How does a binder grip a surface where greasy side chains lie among charged ones? This site on a YjgF-like protein from leotiomyceta mixes methionines, aspartates, lysines and exposed glycine backbone, mostly on helices. Our binder is a nanobody, numbered sequentially along its chain. All structures and outcomes here are computed predictions, not measurements.

Target: MASIQYTQLSGPVGDMYDGGGISHAAIIPASAKRVITSGEGGLDQETGKLVTSSVEDQVRAAFKLVDRILKDAGVTRGVEGVYKWTALVLDMKNEAVLMKVFNELCPNTKPTFMTFAVAGLALEGMEVELQAEALIY

Starting working design: DVQLVESGGGLVQAGGSLRLSCAASGFTEIVYAMYWGRQAPGKGREWVSGINAFTGKPAYASSVKGRFTISRDNAKNTLYLQMNNLKPEDTALYYCARALTRLPAFSYWGQGTQVTVSS

Backbone model:
């Protein structure tokens, strides 16, 4: 069974990515189906309302929502099956919080990861939006 | 009032050892990574070693791998660089940094400590 292959440069650039649990590129096997989420915010799944207790709580809620969406779509590993993350944040200082939660929830993964600082997101108080891609074999 | 203060530099003969320290104070933000860089006279800045704040995984430039060891003491908020088997080409101003993101665009930098290795 062909599996996803991750690649990384040698030297300090590659080591910087490896130290953070991410890879430079992912090579996708032709035999896999791709599961791609919408952009997902840190919503409370019972109420549908934005989690505002802290940035970390909102980030965690966003990852948990993506996890549920992926499992519903057949990605058994949920967020641990993601090969590509795209994250939008209002404040680039929050990338450390984002990566803290990512490393807690996805400790044995090395996906590709991109973070943008943006001027605004859809809801007042929204600090993060996530999009994920994963594979079904 | 964010401060990074390096110490432990000095003059040492080739083959010798030094241990650099970097004391941090005034940080209220979660940092992503801590690292050491150096700048030799007349040369550009060079990344030397780094450690991820969340995984604790160290990384080293190829020129220092096997000779230098990065470590940290979170209780003392201090980063260390153990430098063994020093060579004249290791002569540089050594500085520590803290990055708030995985790219160093928002890093805080210390003033540096001079390491001079005589042949």
């Amino acid at each position: 069974m062909a599996s996803i292959q991750y690649t990384q440069l040698s030297g300090p650039v590659g080591d910087m990515y490896d130290g953070g649990g991410i890879s430079h590129a992912a090579i996708i096997p032709a035999s896999a189906k791709r599961v791609i989420t919408s952009g997902e915010g840190g919503l409370d799944q019972e109420t549908g309302k934005l989690v505002t207790s802290s940035v970390e709580d909102q980030v965690r809620a966003a990852f948990k929502l993506v996890d549920r969406i992926l499992k519903d779509a057949g990605v058994t590993r949920g967020v641990e099956g993601v090969y590509k993350w795209t994250a939008l944040v209002l404040d680039m200082k929050n990338e450390a919080v984002l990566m803290k939660v990512f490393n807690e929830l996805c400790p044995n993964t090395k996906p590709t990861f991109m973070t943008f600082a943006v001027a605004g997101l859809a809801l007042e108080g929204m600090e993060v939006e996530l999009q994920a891609e994963a594979l079904i074999y | 009032d964010v401060q990074l203060v390096e110490s432990g530099g000095g003059l040492v003969q080739a083959g010798g050892s030094l241990r650099l320290s970097c004391a941090a104070s005034g940080f209220t933000e979660i940092v992503y990574a801590m690292y050491w860089g150096r700048q030799a006279p007349g040369k550009g800045r060079e990344w030397v070693s780094g450690i991820n704040a969340f995984t604790g995984k160290p990384a080293y430039a190829s020129s220092v791998k096997g000779r230098f060891t990065i470590s940290r003491d979170n209780a003392k908020n201090t980063l260390y660089l153990q430098m063994n088997n020093l060579k004249p080409e290791d002569t540089a101003l050594y500085y520590c940094a803290r990055a708030l993101t995985r790219l160093p665009a928002f890093s805080y930098w210390g003033q540096g400590t001079q390491v001079t290795v005589s042949s």

Problem: Binder Lys57 touches target Gly19 and forms a salt bridge with Asp18, while binder Thr101 meets target Met92 and Glu95. Does K57R+T101H change the hold?

Solution: Yes, the predicted hold weakens. No reliable pose emerges to implicate either mutation.

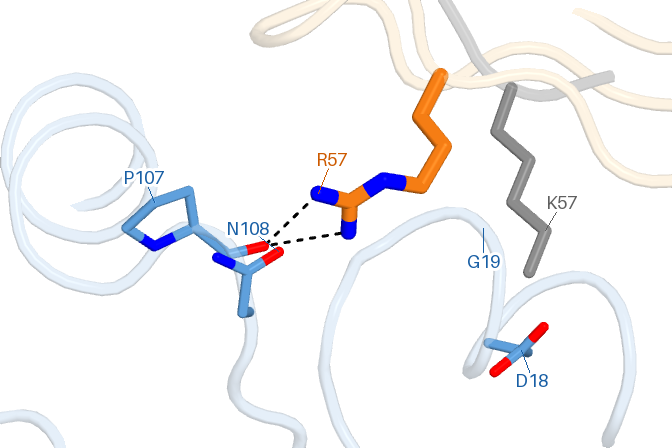
K57R near target Asp18 and Gly19, with the old side chain gray, the new orange and the target blue. In every panel, a dashed line is a polar contact in that particular model; only those that persist from model to model count as bonds in the text.

Problem: Binder Glu29 pairs with target Lys93, Ala59 touches target Asp15, and Thr101 meets target Met92 and Glu95. How does E29Y+A59K+T101R change binding?

Solution: It severely erodes predicted binding, leaving no dependable pose. Losing a salt bridge and adding positive charge near target Lys93 may contribute.

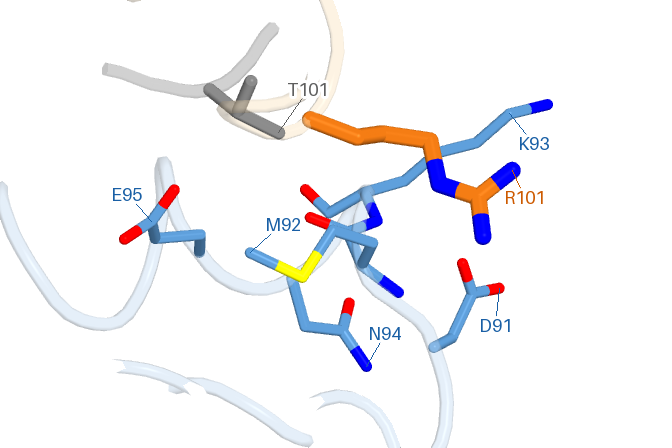
T101R, laid onto the earlier pose, near target Met92, Lys93 and Glu95.

Problem: Binder Tyr32 rests against target Ala96 and Met99. Binder Arg102 pairs with target Glu95 and hydrogen-bonds to the target's Phe113 backbone. What would you anticipate from Y32R+R102K?

Solution: A steep predicted decline. The pose is uncertain, but charge may substitute poorly for an aromatic ring against nonpolar residues.

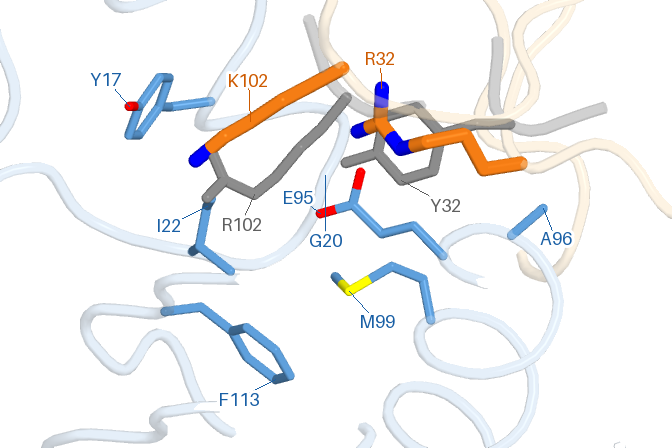
Y32R+R102K near target Glu95, Ala96, Met99 and Phe113.

Problem: Binder Ile30, in CDR1, touches target Ala96. How does I30V compare with the working design?

Solution: It is predicted to do better and becomes the working design. Val30 reaches target Ala96, Val97 and Lys100, perhaps because a shorter side chain seats more closely against the helix. Elsewhere, binder Lys65 gains a salt bridge to target Asp15, while Thr101 leaves target Glu95.

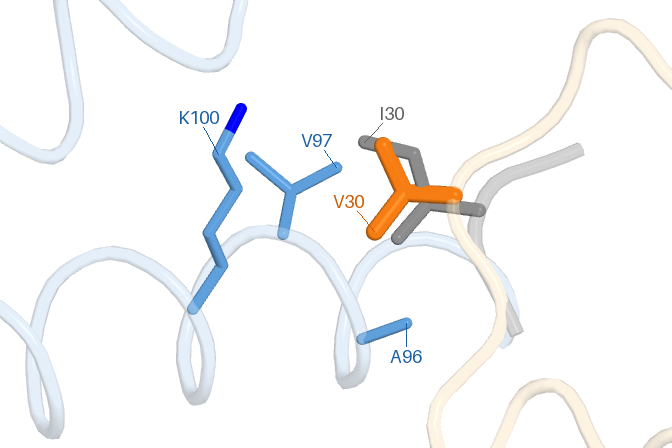
I30V beside target Ala96, Val97 and Lys100.

Problem: Binder Val30 occupies that helical patch, Arg102 contacts target Ile22, Glu95, Met99 and Phe113, and Phe106 meets target Met92 and Lys93. Does V30I+R102M+F106L alter the grip?

Solution: Yes, the modelled grip loosens greatly, with no trustworthy pose. Undoing the helpful valine plausibly explains part of it.

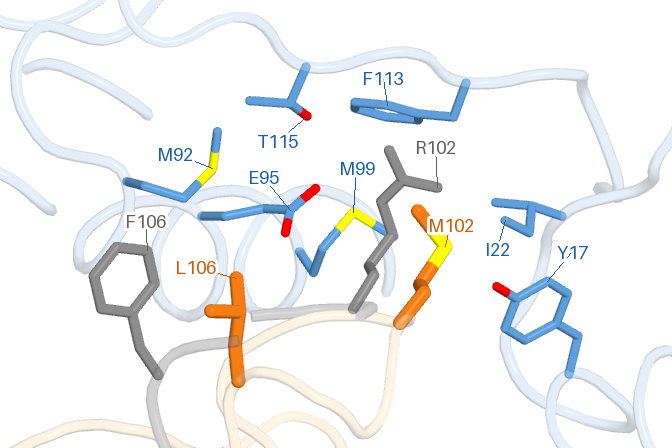
R102M+F106L near target Ile22, Met92 and Glu95.

Problem: Binder Tyr32 lies against target Ala96 and Met99. What does Y32F do to binding?

Solution: It erodes predicted binding, and the pose is unresolved. Only the hydroxyl is removed, suggesting that it makes a useful polar interaction.

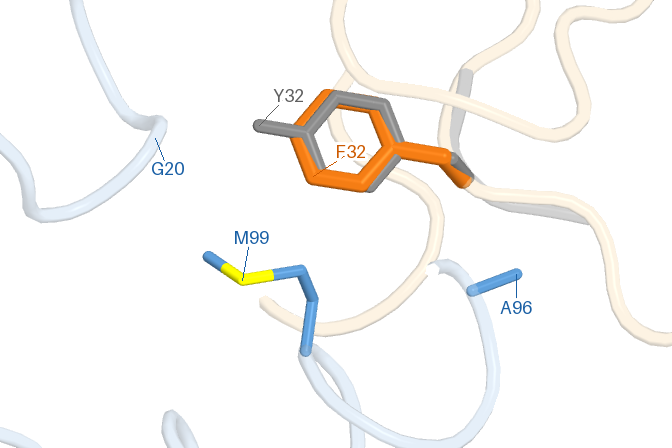
Y32F near target Gly20, Ala96 and Met99.

Problem: Binder Val30 touches target Ala96, Val97 and Lys100, Asn52 meets target Gly19, and Arg102 pairs with target Glu95. What would you expect from V30P+N52F+R102M?

Solution: Essentially no predicted change, so the working design stays. Pro30 loses target Ala96, while Phe52 adds target Asp15 and Met16. Met102 gives up the salt bridge, keeps the backbone hydrogen bond to target Glu95 and touches target Met16 and Tyr17. Gains and losses may cancel.

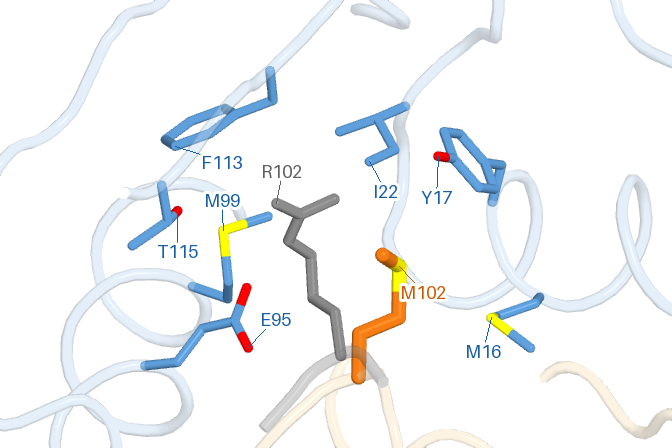
R102M near target Met16, Tyr17 and Glu95.

Problem: Binder Val30 sits against target Ala96, Val97 and Lys100. Binder Leu100 touches target Lys93 and shares a backbone hydrogen bond with Ala96. How does V30W+L100G measure up?

Solution: It is predicted to fall far short, without a credible pose. Tryptophan may crowd the helix, while glycine removes a side chain and may loosen CDR3.

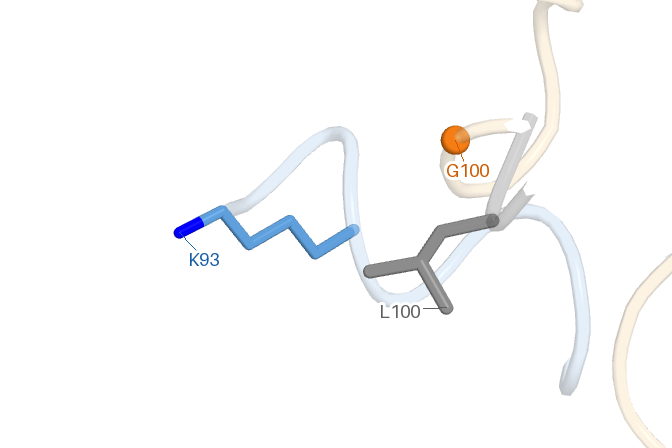
L100G, laid onto the earlier pose, beside target Lys93.

Problem: Binder Phe106, in CDR3, contacts target Met92 and Lys93. Does the F106L candidate hold on differently?

Solution: Yes, its predicted hold is weaker. Leucine keeps only target Met92, so the ring's broader reach may matter.

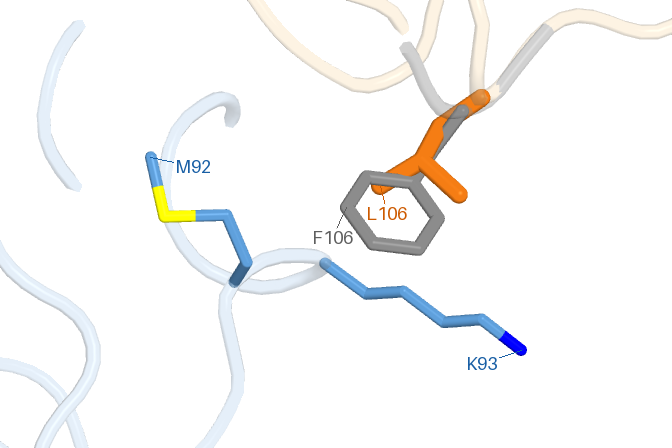
F106L beside target Met92 and Lys93.

Problem: Binder Tyr32 covers target Ala96 and Met99, and binder Arg102 reaches target Ile22, Glu95, Met99 and Phe113. How does Y32D+R102G affect binding?

Solution: Computed binding drops sharply, and no clear pose remains. Both mutations remove packing surface, and aspartate might also repel target Glu95.

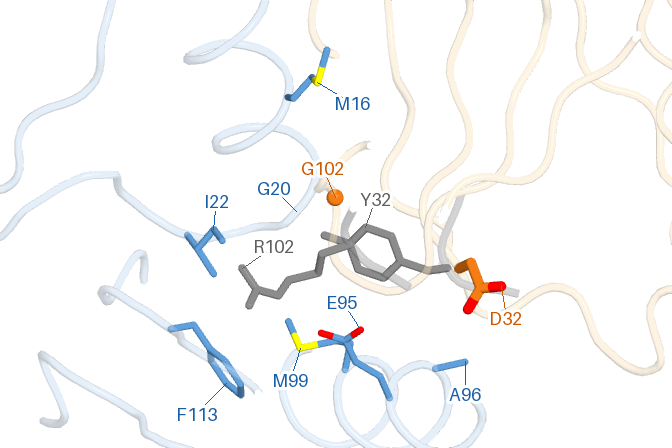
Y32D+R102G near target Ile22, Glu95, Ala96 and Met99.

Problem: Binder Asn52, in CDR2, touches target Gly19, while binder Ala99 has no lasting target contact. What would you anticipate from N52F+A99S?

Solution: A predicted improvement, and both mutations are kept. Phe52 adds target Met16, and binder Thr55 and Lys57 gain packing nearby, although the Lys65 salt bridge and Phe106's contact with target Lys93 disappear. An aromatic ring against methionine is a plausible cause, but Ser99 could contribute.

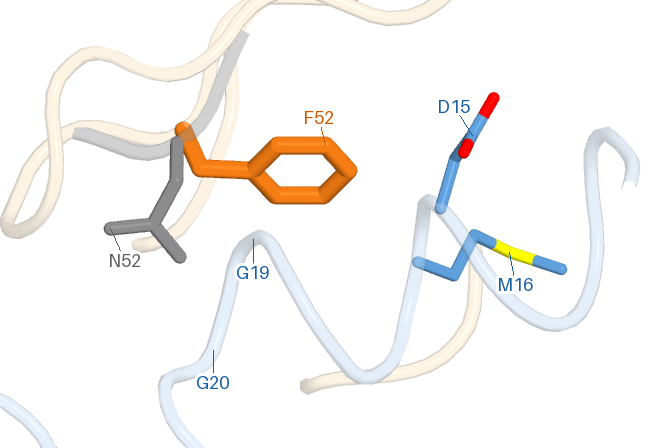
N52F near target Met16 and Gly19.

Problem: Binder Tyr32 meets target Ala96 and Met99, Phe52 covers target Met16 and Gly19, and Thr55 hydrogen-bonds to that glycine's backbone. How does Y32F+F52P+T55N compare with the working design?

Solution: It is expected to perform far worse. Phe32 keeps its packing, but Pro52 loses target Met16 and Asn55 only grazes target Gly19. Binder Tyr35 picks up that methionine, apparently without making up for the losses.

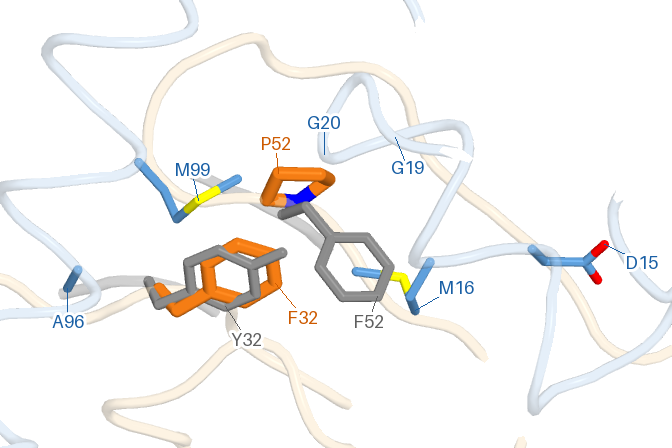
Y32F+F52P near target Met16, Gly19, Ala96 and Met99.

Problem: Binder Arg102 engages target Glu95 through packing, a salt bridge and a backbone hydrogen bond. Binder Pro58 and Ser107 make no persistent target contact. Does P58T+R102I+S107T change the hold?

Solution: Yes, the predicted hold strengthens, and all three carry forward. Ile102 keeps the backbone bond and nestles against target Ile22, Glu95 and Met99, while neither threonine makes steady contact. Nonpolar packing may repay the lost salt bridge, though no mutation is tested alone.

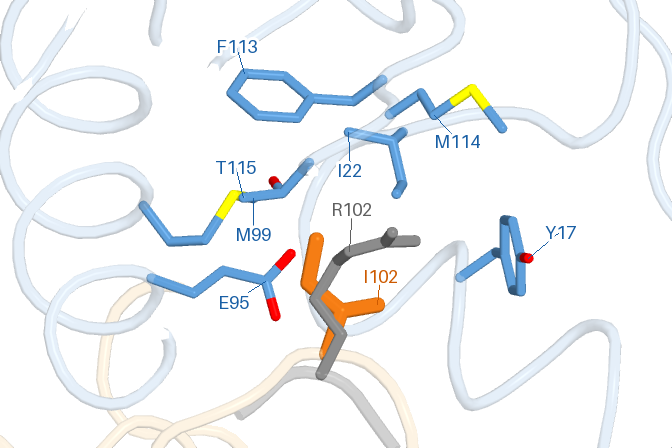
R102I among target Ile22, Glu95 and Met99.

Problem: Binder Pro104, in CDR3, leans on target Met16. How does P104G change binding?

Solution: It leaves predicted binding about as is and is not adopted. Gly104 loses the contact, and binder Trp47 leaves target Pro12. The contacts do not explain this tolerance.

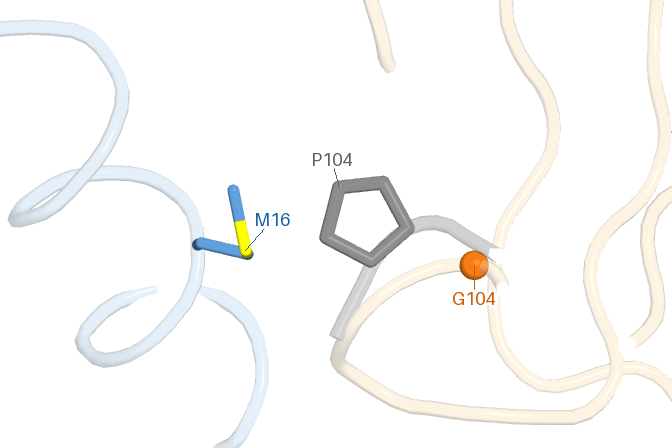
P104G beside target Met16.

Problem: Binder Glu29 grazes target Lys93, Leu100 contacts target Lys93 and Ala96, and Ile102 meets target Ile22, Glu95 and Met99. What would you expect from E29N+L100W+I102Y?

Solution: A large predicted decline. Asn29 and Trp100 keep similar contacts, but Tyr102 trades target Met99 for Tyr17 and loses the backbone bond to Glu95. Binder Val30 and Thr101 also shed contacts, suggesting that the added bulk displaces the loops.

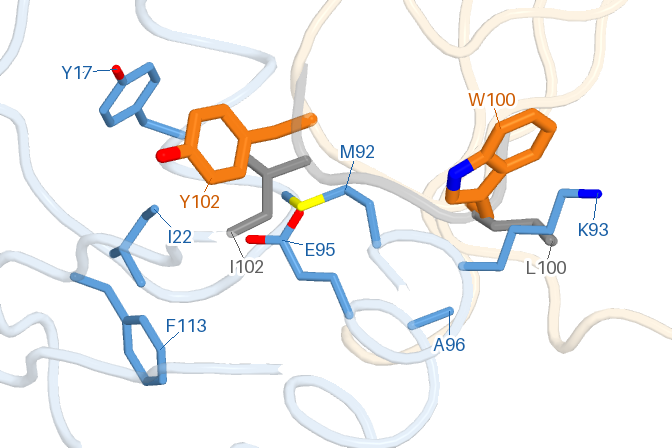
L100W+I102Y near target Tyr17, Ile22, Lys93 and Glu95.

Problem: Binder Val30 touches target Ala96, Val97 and Lys100, Phe52 covers target Met16 and Gly19, and Ile102 meets target Ile22, Glu95 and Met99. How does V30I+F52N+I102R compare?

Solution: It is predicted to trail the working design by far. The salt bridge to target Glu95 returns, but these positions lose target Val97, Lys100, Met16, Ile22 and Met99. Together, that packing seems worth more than the charge pair.

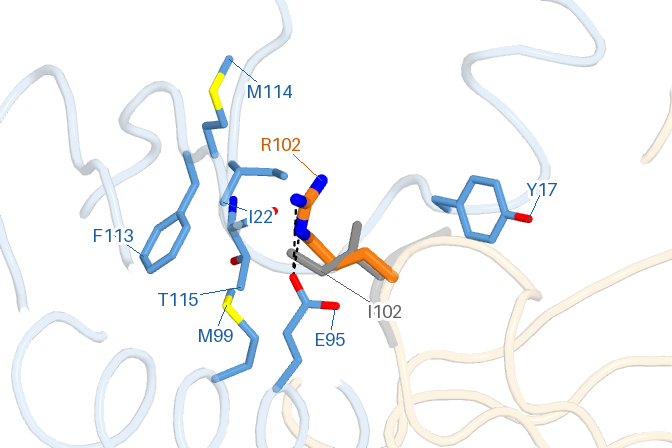
I102R near target Ile22, Glu95 and Met99.

The best design overall carries I30V+N52F+P58T+A99S+R102I+S107T. It is predicted to bind far better than the start, with moderate confidence in the modelled interface.

Final design: DVQLVESGGGLVQAGGSLRLSCAASGFTEVVYAMYWGRQAPGKGREWVSGIFAFTGKTAYASSVKGRFTISRDNAKNTLYLQMNNLKPEDTALYYCARSLTILPAFTYWGQGTQVTVSS

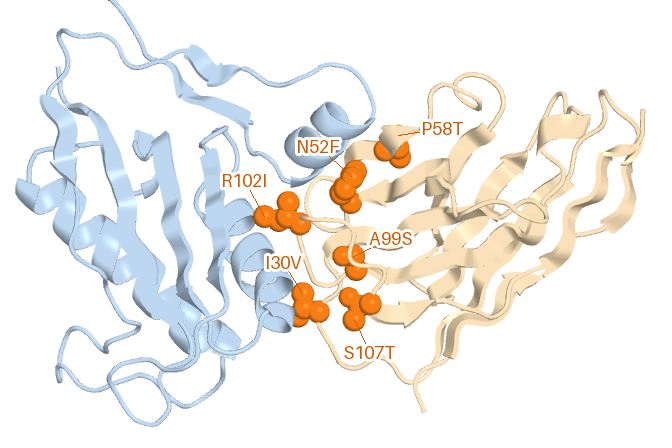
The final complex, with the target pale blue, the binder pale orange and the mutated side chains as orange spheres.

The predictions favor closely fitted nonpolar side chains: a small valine at binder position 30 against target Ala96, Val97 and Lys100, an aromatic ring at 52 against target Met16, and isoleucine at 102 against target Ile22 and Met99, with its backbone bond to Glu95 intact. Of these, only the valine is tested alone. Binder Phe54, Leu100 and Thr101 add packing along the same helix as Val30, and position 106 prefers phenylalanine to leucine.

They also favor keeping the binder's polar anchors. Tyr32 hydrogen-bonds to the backbone of target Gly20 in the final model, Thr55 does so at target Gly19, and Lys57 pairs with target Asp18. Avoid removing the Tyr32 hydroxyl. On the weaker evidence of combined mutations, also avoid charge at binder position 32, bulky rings at 30, 100 or 102, glycine at 100 or 102, and larger basic residues at 101.